User: The target is the EthD protein from Hyphomicrobiales, possibly one domain of it: MIVRMAFFRGTIHPGHEQAFEAFVLERLKPMWLRFPGLRDLSIQFERARDDGAPPIPLVLSMRFDDWGALQHALADPIRMESRAVTAELLTLFDGKVEHHVFEA

The starting binder is a nanobody: QVQLVESGGGLVQAGGSLRLSCAASGSIGRIENMGWYRQAPGKERELVAAIDSGGIPTYADSVKGRFTISRDNAKNTVYLQMNSLKPEDTAVYYCNFAILRRIPGVYHFHVYWGKGTPVTVSS

Here is the predicted structure of the unmutated complex.
């Protein structure tokens, strides 16, 4: 199994936390659920972190059967469409989105 | 746990119609999304249509106006009405369901896929 994780490393603009979460659930979640070959989607909002740990307000995880299934999903137009919508979300956010791929 | 069963595929002449069905059996949570995908020989699997929990459909451009997706929540079933079929619609059609599994602090969706039902449109 292959898991691709997106870490939103940074800070949501003060006072916009609810808007950020609503945007994710209302605009992005429906798009992410359309990725071909998707086996699981997890959307996690940070509740707490250790002293000194960098903030990560959102982690997104997508699970696929194998590397080939992941590459097929990343080649689908939905990926670029969702990235365009993510750019709107990032107007509420100071930071970076970092992707890592894990074997499971 | 959840099993998806497709039906309604087969051989049809161009200009004809088919209705695909996909029903979920077993223990089922809240169904967030239902979809139909297709894979033609030598091509990648592509979205045909999807319908969310609010009943809002999304269609691939190639099928707009010809195909209609619908869902029956009481039967945990998704349908695809395919009208004005063309040889280019020939593919194996797969359904999927995204099911919300609520875990405290996590929005987790399991996605289940059907085994596929072949559709052949002859000229």
């Amino acid at each position: 199994m292959i898991v691709r994780m997106a870490f939103f490393r940074g800070t949501i603009h003060p006072g916009h936390e609810q808007a950020f979460e609503a945007f994710v659930l209302e605009r992005l979640k429906p798009m992410w659920l359309r990725f071909p070959g998707l086996r699981d989607l997890s959307i996690q909002f940070e509740r707490a972190r250790d002293d000194g740990a960098p903030p990560i307000p959102l982690v997104l995880s997508m699970r696929f059967d194998d590397w080939g299934a992941l590459q097929h999903a990343l080649a689908d137009p939905i990926r670029m469409e969702s990235r365009a919508v993510t750019a709107e979300l990032l107007t509420l956010f100071d930071g970076k989105v970092e992707h890592h791929v894990f074997e499971a | 746990q959840v099993q998806l069963v497709e039906s309604g595929g087969g051989l049809v002449q161009a200009g004809g119609s088919l209705r695909l069905s996909c029903a979920a059996s077993g223990s089922i949570g809240r169904i967030e999304n239902m979809g139909w995908y297709r894979q033609a020989p030598g091509k990648e699997r592509e979205l045909v249509a999807a319908i969310d929990s609010g009943g809002i459909p999304t269609y691939a451009d190639s099928v707009k106006g010809r195909f209609t997706i619908s869902r029956d929540n009481a039967k945990n079933t998704v349908y695809l009405q395919m009208n004005s079929l063309k040889p280019e619609d020939t593919a194996v059609y797969y359904c999927n369901f995204a099911i919300l599994r609520r875990i405290p602090g996590v929005y987790h969706f399991h996605v289940y896929w059907g085994k596929g039902t072949p559709v052949t449109v002859s000229s």

How does it sit?

Reply: The structures and binding effects here all come from computation rather than experiment. Numbering runs sequentially along each chain, not by an antibody scheme.

The binder's CDR3 lies along a target strand, with Tyr107, Phe109 and Val111 making backbone hydrogen bonds to target Ile43, Leu41 and Arg39. Between them, His108 and His110 hydrogen-bond to target Asp40. CDR1 and CDR2 meet the helix carrying target Lys29, Leu33 and Arg34, while framework residues cover the adjoining loop and reach target His72. This design is our first incumbent, the best so far, on which each variant is built.

User: Is the binder worse than the incumbent after replacing Val111 with Asp?

Reply: Yes, it is predicted to bind far worse. Val111 rests against target Leu38 and Arg39, whereas the variant has no reliable placement. Burying a carboxylate beside the leucine probably costs more than the nearby arginine can repay.

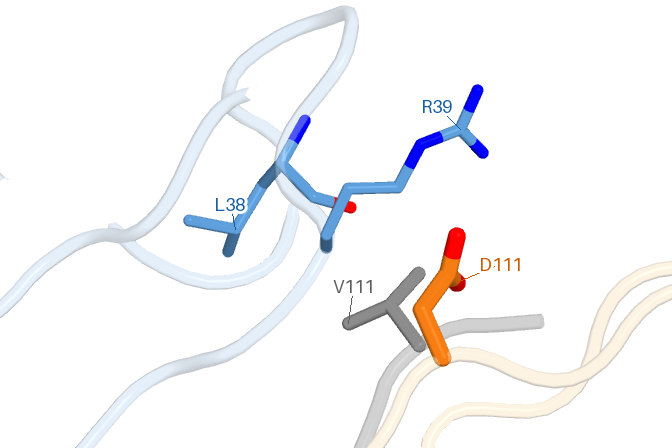
Val111 to Asp, overlaid on the incumbent's pose near target Leu38 and Arg39, with the old side chain gray, the new one orange and target residues blue. In every panel, a dashed line is a polar contact in that particular model; some don't hold up in repeat predictions, and the text doesn't count them.

User: Does Tyr107 to His weaken or strengthen the grip?

Reply: Neither; the predicted grip is essentially unchanged, so Tyr107 stays. Histidine keeps the contacts with target Leu25 and Phe45 and the backbone bond to Ile43, against which it also nestles. Binder His108 loses its bond to target Ser42. A smaller ring apparently suffices here.

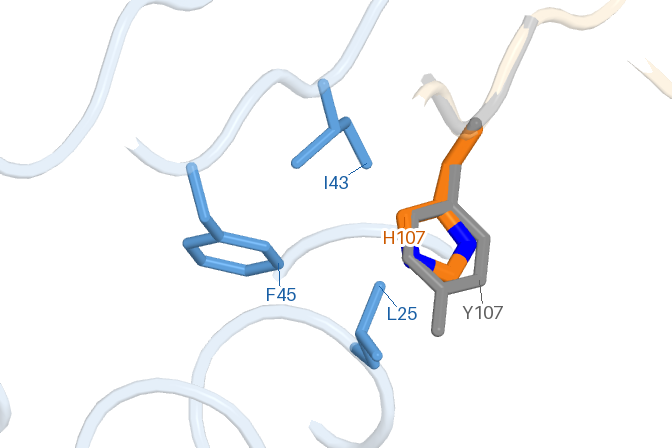
Tyr107 to His, with target Leu25, Ile43 and Phe45.

User: Phe109 to Arg would impair recognition. True?

Reply: True, predicted recognition is severely impaired. Phenylalanine sits among target Lys29, Leu33 and Leu41, between helix and strand. With arginine, no convincing complex emerges, plausibly because a positive charge suits neither the leucines nor the lysine.

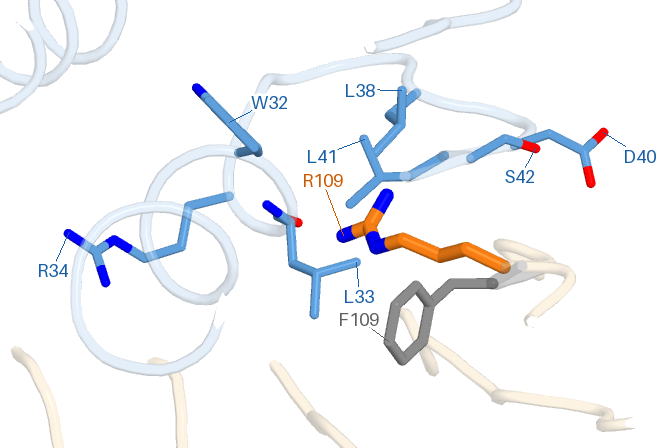
Phe109 to Arg, overlaid on the incumbent's pose near target Leu33, Leu38 and Leu41.

User: Is it a worse binder with Ala98 to Asp, Gly105 to Ile, Tyr107 to Arg and Phe109 to Gly?

Reply: Yes, far worse in the prediction, with no dependable pose. Ala98 touches target Leu33, and Gly105 grazes Gln44 and Phe45. Removing both aromatic rings and putting charges beside hydrophobic residues could each hurt, but their shares cannot be separated.

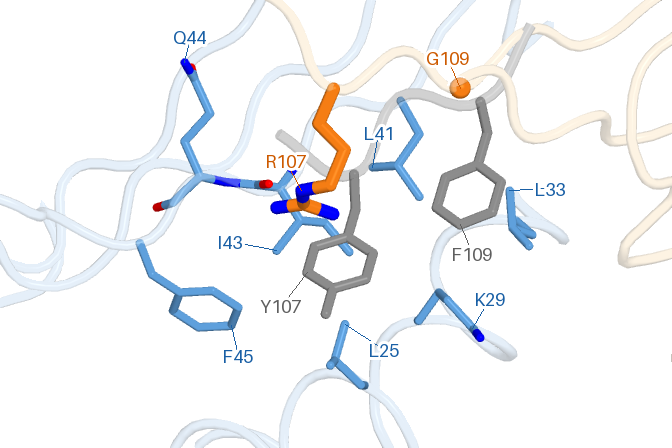
Tyr107 to Arg and Phe109 to Gly, overlaid on the incumbent's pose near target Leu25, Leu33, Leu41 and Phe45.

User: Do His108 to Arg and Phe109 to Tyr weaken or strengthen the grip?

Reply: They strengthen the predicted grip, and this variant becomes the incumbent. Arg108 trades histidine's hydrogen bonds to target Asp40 and Ser42 for close contact and a salt bridge with Asp40. Tyr109 preserves phenylalanine's contacts. The charge pair is an attractive explanation, though neither replacement is tested alone.

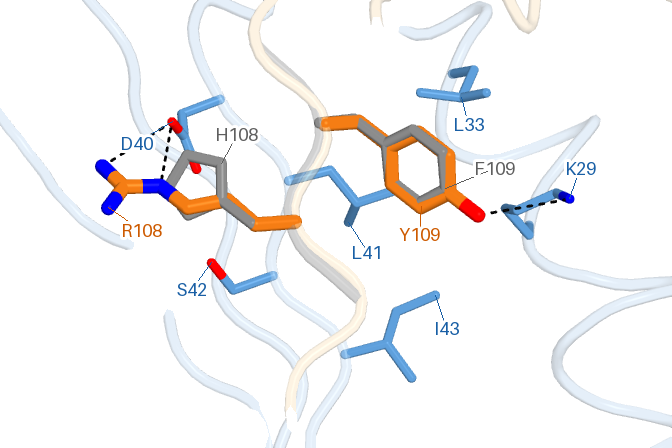
His108 to Arg and Phe109 to Tyr, with target Lys29, Leu33, Asp40 and Leu41.

User: His110 to Arg with Val111 to Asp would impair recognition. True?

Reply: True, the modelled loss is large, and the binder's position becomes uncertain. Arginine might be expected to pair with target Asp40, histidine's partner, but it does not rescue Asp111, which is already damaging alone.

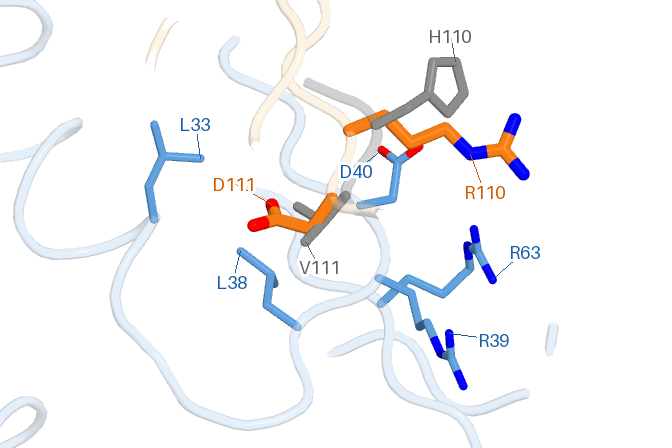
His110 to Arg and Val111 to Asp, overlaid on the incumbent's pose near target Leu38, Arg39 and Asp40.

User: Is binding worse after Thr58 to Ser, Gly105 to Lys, Tyr107 to Phe and Tyr109 to Phe?

Reply: Yes, computed binding is far worse, without a trustworthy pose. The old contacts don't readily explain this: Thr58, against target Arg34, loses only a methyl, both rings remain, and the starting design accommodates Phe109. Lysine may disturb the loop where Gly105 skirts target Ile43 to Phe45, but that is conjecture.

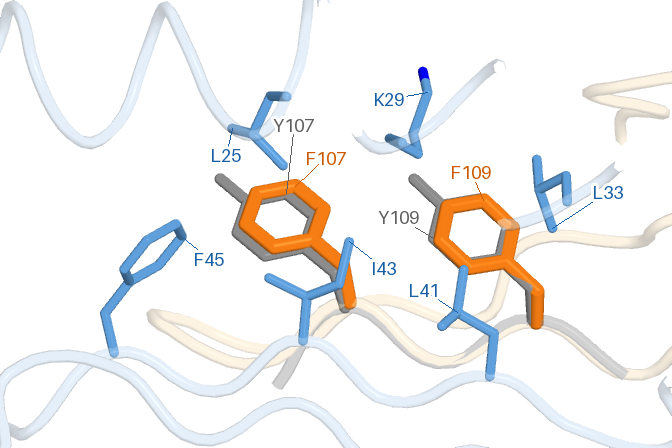
Tyr107 to Phe and Tyr109 to Phe, with target Leu25, Lys29, Leu41 and Phe45.

User: Does the binder's Asn33 to Met weaken or strengthen the grip?

Reply: It strengthens the modelled grip, and Met33 joins the incumbent. Asparagine touches only target Leu33, while methionine also reaches Pro30 and Arg34. A longer, flexible, nonpolar side chain seems to cover this helix face better.

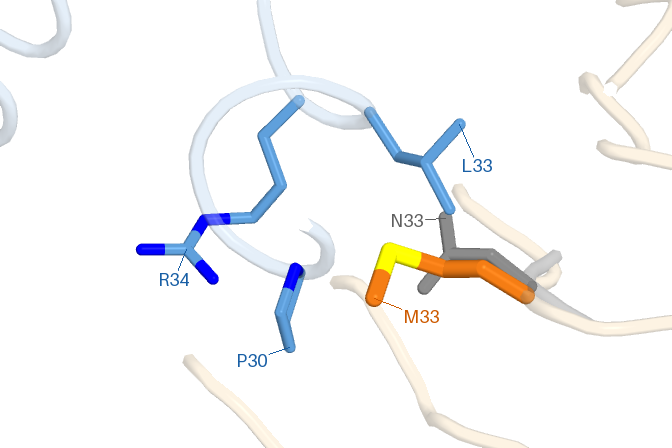
Binder Asn33 to Met, with target Pro30, Leu33 and Arg34.

User: Thr58 to Glu, Tyr107 to Thr, Tyr109 to Trp and His110 to Trp would impair recognition. True?

Reply: True, predicted recognition drops sharply. Glu58 gains a salt bridge to target Arg34, Arg108 reaches Ser42, and Trp109 reaches Ile43. However, Trp109 lacks the hydrogen bond that the incumbent's Tyr109 now makes to Lys29, Thr107 leaves Leu25 and Phase45's ring uncovered, and Trp110 gives up the bond to Asp40. Binder Glu32 also stops resting against target Lys29 and Leu33. The losses apparently outweigh the gains.

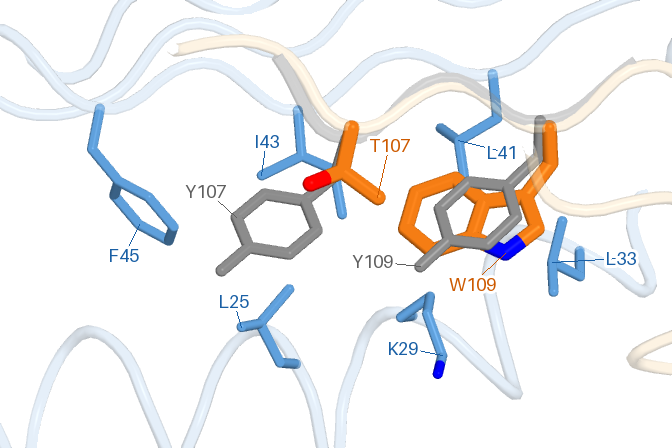
Tyr107 to Thr and Tyr109 to Trp, with target Leu25, Lys29, Ile43 and Phe45.

User: Is the binder worse with Met33 to Phe, Val106 to Met, Tyr107 to Glu and Tyr109 to Asp?

Reply: Yes, it is expected to bind far worse, and no clear pose is found. Acids replace the rings that cover target Leu25, Phe45, Leu33 and Leu41, a likely mismatch. That obscures any effect of Phe33 at the target helix or Met106 near target Gln44.

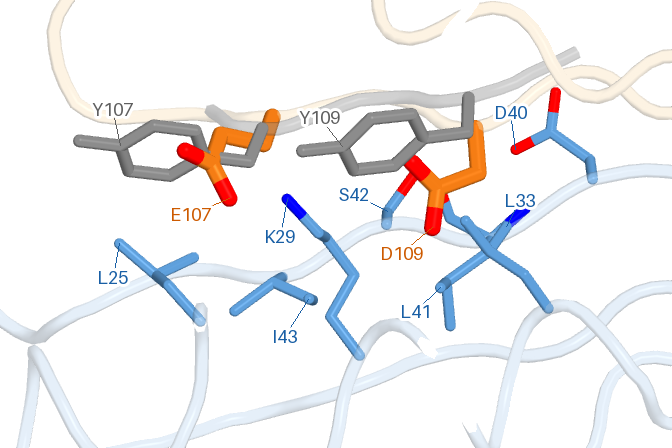
Tyr107 to Glu and Tyr109 to Asp, overlaid on the incumbent's pose near target Leu25, Leu33 and Leu41.

User: Does Tyr109 to Arg weaken or strengthen the grip?

Reply: It greatly weakens the predicted grip, leaving the docking unresolved. Tyrosine both hydrogen-bonds to target Lys29 and lies against Leu33 and Leu41. As with the earlier arginine here, positive charge seems a poor substitute for a ring.

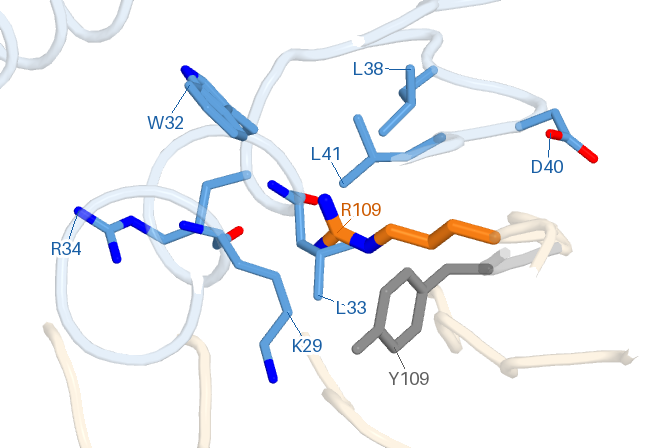
Tyr109 to Arg, overlaid on the incumbent's pose near target Lys29, Leu33 and Leu41.

User: Thr58 to Pro, Val106 to Ala, Tyr107 to Met and Tyr109 to Leu would impair recognition. True?

Reply: True, computed recognition suffers badly, though the backbone pairing survives. Pro58 touches target Arg34, and Ala106 still meets Gln44. Met107 exchanges Phe45 for Ile43, Leu109 keeps tyrosine's neighbors without the Lys29 hydrogen bond, and binder Glu32 loses its close fit against the helix. Hydrophobicity alone may not replace the rings, although four replacements share the result.

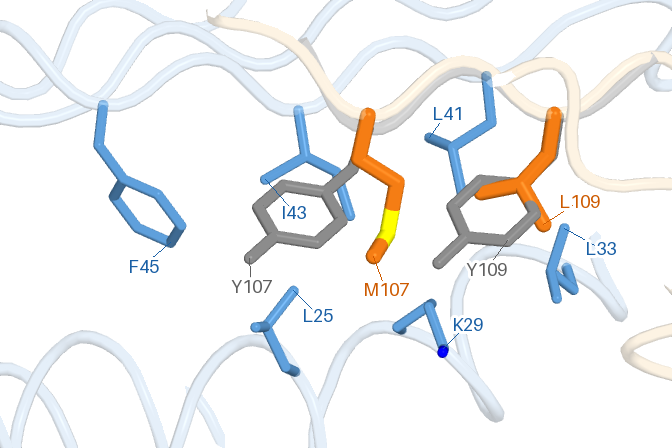
Tyr107 to Met and Tyr109 to Leu, with target Leu25, Lys29, Leu41 and Phe45.

User: Is it a worse binder after Val106 to Tyr?

Reply: Yes, it is predicted to bind worse. Tyrosine keeps valine's contact with target Gln44 and adds both contact and a hydrogen bond with Ser42. These gains don't explain the decline; perhaps the bulk strains the loop.

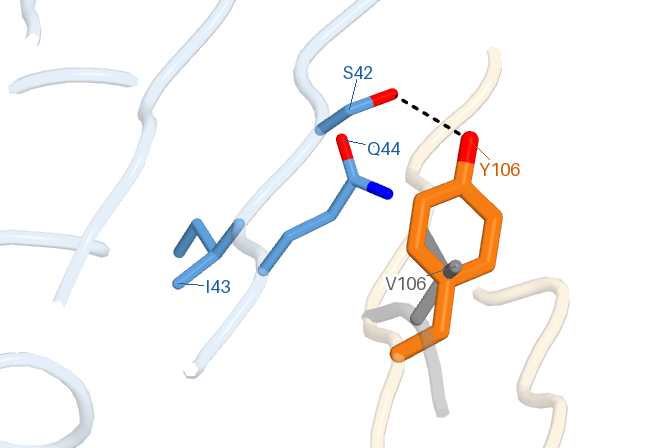
Val106 to Tyr, with target Ser42, Ile43 and Gln44.

User: Do the binder's Met34 to Gln, Pro57 to Leu, Thr58 to Asn and His110 to Glu weaken or strengthen the grip?

Reply: They strengthen the computed grip, and all four enter the incumbent. Asn58 lies against target Arg34 and hydrogen-bonds to it, where threonine only brushes it. Binder positions 34 and 57 have no lasting target contact before or after. Glu110 gives up histidine's bond and puts a negative charge near target Asp40, which should be unfavorable. Asn58 is a plausible contributor, but none is isolated.

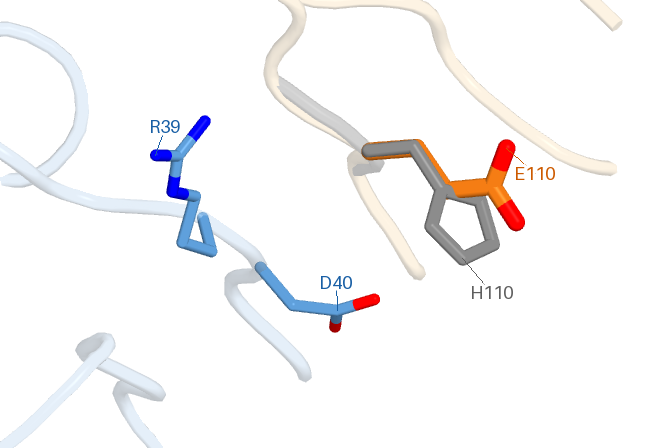
His110 to Glu, with target Arg39 and Asp40.

User: Val111 to Glu would impair recognition. True?

Reply: True, predicted recognition is drastically impaired, with no settled binding arrangement. Glutamate reaches farther than aspartate yet fares similarly, suggesting that the site against target Leu38 and Arg39 needs valine's nonpolar surface.

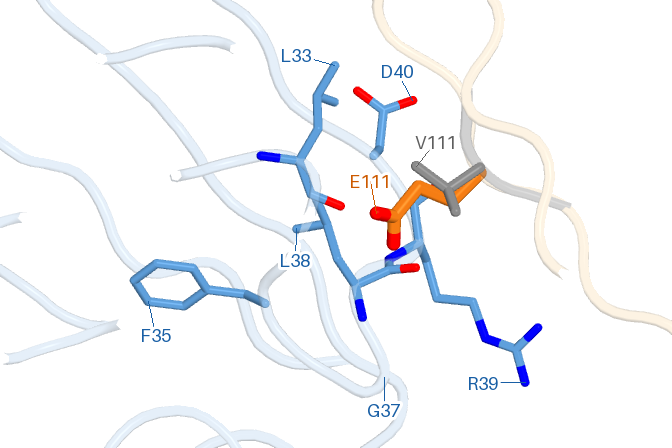
Val111 to Glu, overlaid on the incumbent's pose near target Leu38 and Arg39.

User: Is binding worse after Glu32 to Phe and Tyr109 to Met?

Reply: Yes, modelled binding is far worse, and the pose is unreliable. The pair removes Glu32's salt bridge to target Lys29 and the ring lying against Lys29, Leu33 and Leu41. Either loss could be responsible.

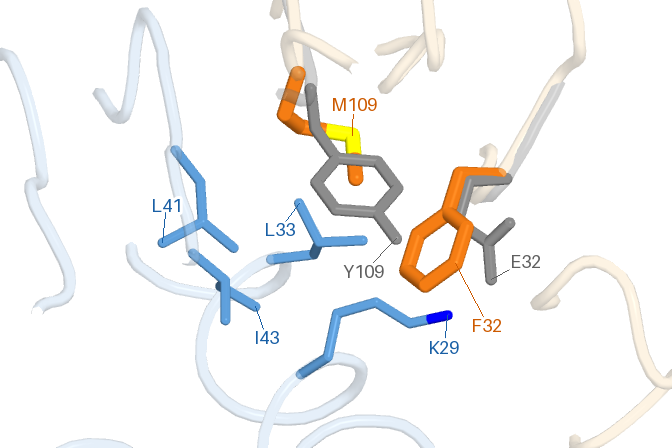
Glu32 to Phe and Tyr109 to Met, overlaid on the incumbent's pose near target Lys29, Leu33 and Leu41.

User: Does Asn58 to Pro weaken or strengthen the grip?

Reply: It weakens the predicted grip. Proline only skims target Arg34 and cannot supply asparagine's hydrogen bond. Binder Leu47 and Leu57 now touch that arginine, apparently without compensating. This supports a useful role for Asn58, though proline may also alter the backbone.

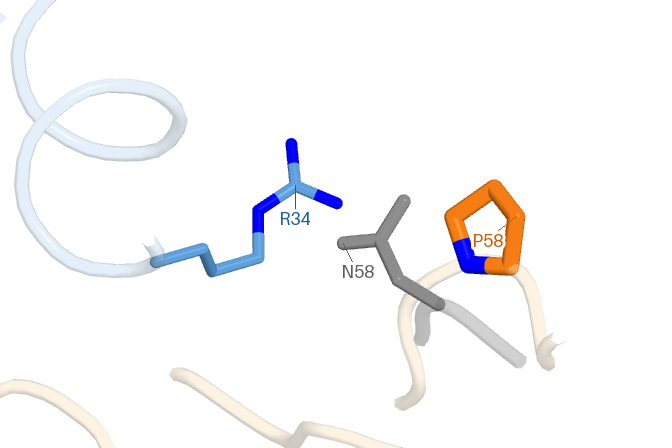
Asn58 to Pro, with target Arg34.

User: Asn58 to Val, Gly105 to Glu, Tyr107 to Arg and Arg108 to Lys would impair recognition. True?

Reply: True, recognition is expected to fall steeply, and no credible pose remains. Lysine could still pair with target Asp40, but valine forfeits the side-chain bond to Arg34, and charges replace both the loop glycine and the ring against Leu25 and Phase45. No single cause can be assigned.

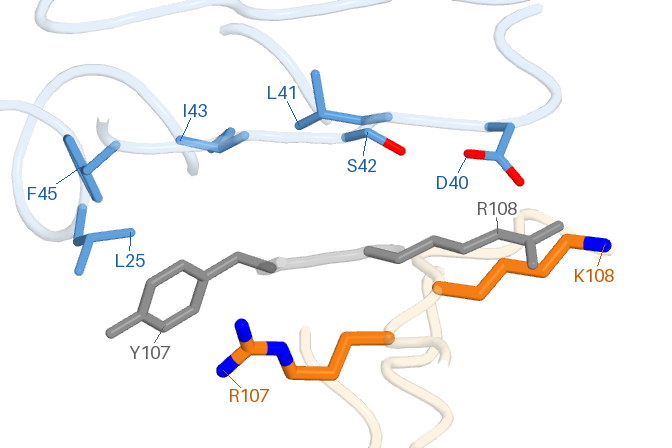
Tyr107 to Arg and Arg108 to Lys, overlaid on the incumbent's pose near target Leu25, Asp40 and Phe45.

User: Is the binder worse with Glu32 to Thr, Tyr107 to Asn, Arg108 to Tyr and Val111 to Asn?

Reply: Yes, far worse by prediction, with no well-defined complex. The salt bridges to target Lys29 and Asp40 become impossible, while polar amides replace the side chains covering Leu25, Phe45 and Leu38. The damage may well be cumulative.

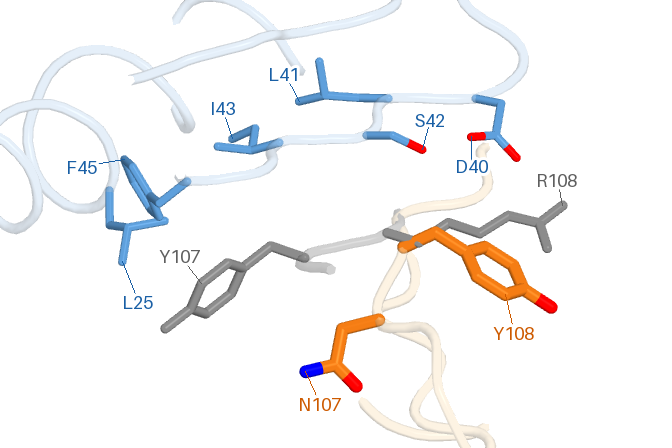
Tyr107 to Asn and Arg108 to Tyr, overlaid on the incumbent's pose near target Leu25, Asp40 and Phe45.

User: Which design is best overall?

Reply: The incumbent carrying Met33, Gln34, Leu57, Asn58, Arg108, Tyr109 and Glu110: QVQLVESGGGLVQAGGSLRLSCAASGSIGRIEMQGWYRQAPGKERELVAAIDSGGILNYADSVKGRFTISRDNAKNTVYLQMNSLKPEDTAVYYCNFAILRRIPGVYRYEVYWGKGTPVTVSS

It is predicted to bind far better than the starting design, with a confidently modelled interface.

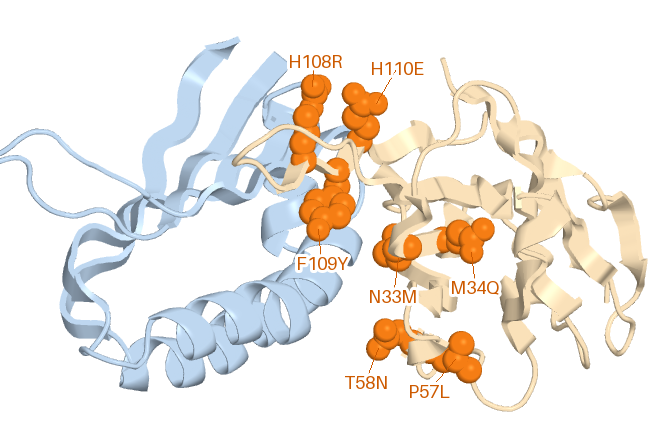
The final complex, with the target pale blue, the binder pale orange and side chains that differ from the start as orange spheres.

User: What does this target want from a binder?

Reply: The predictions favor a CDR3 whose backbone pairs with the target strand through binder positions 107, 109 and 111. They favor a ring at 107, Tyr or His, against target Leu25 and Phe45; Tyr or Phe at 109 among Lys29, Leu33 and Leu41; and nonpolar Val111 against Leu38.

Around this core, the best design pairs Glu32 with target Lys29 and Arg108 with Asp40, covers the helix with Met33, and hydrogen-bonds Asn58 to Arg34. Framework Tyr37 and Trp113 hold the adjoining target loop. Binder Glu110 is tolerated, without a demonstrated benefit of its own.

The clearest things to avoid are acids at 111 and arginine at 109, followed by tyrosine at 106 and proline at 58. Removing the ring at 107 or 109 also consistently accompanies poor predictions, and an added contact does not by itself mean better predicted binding.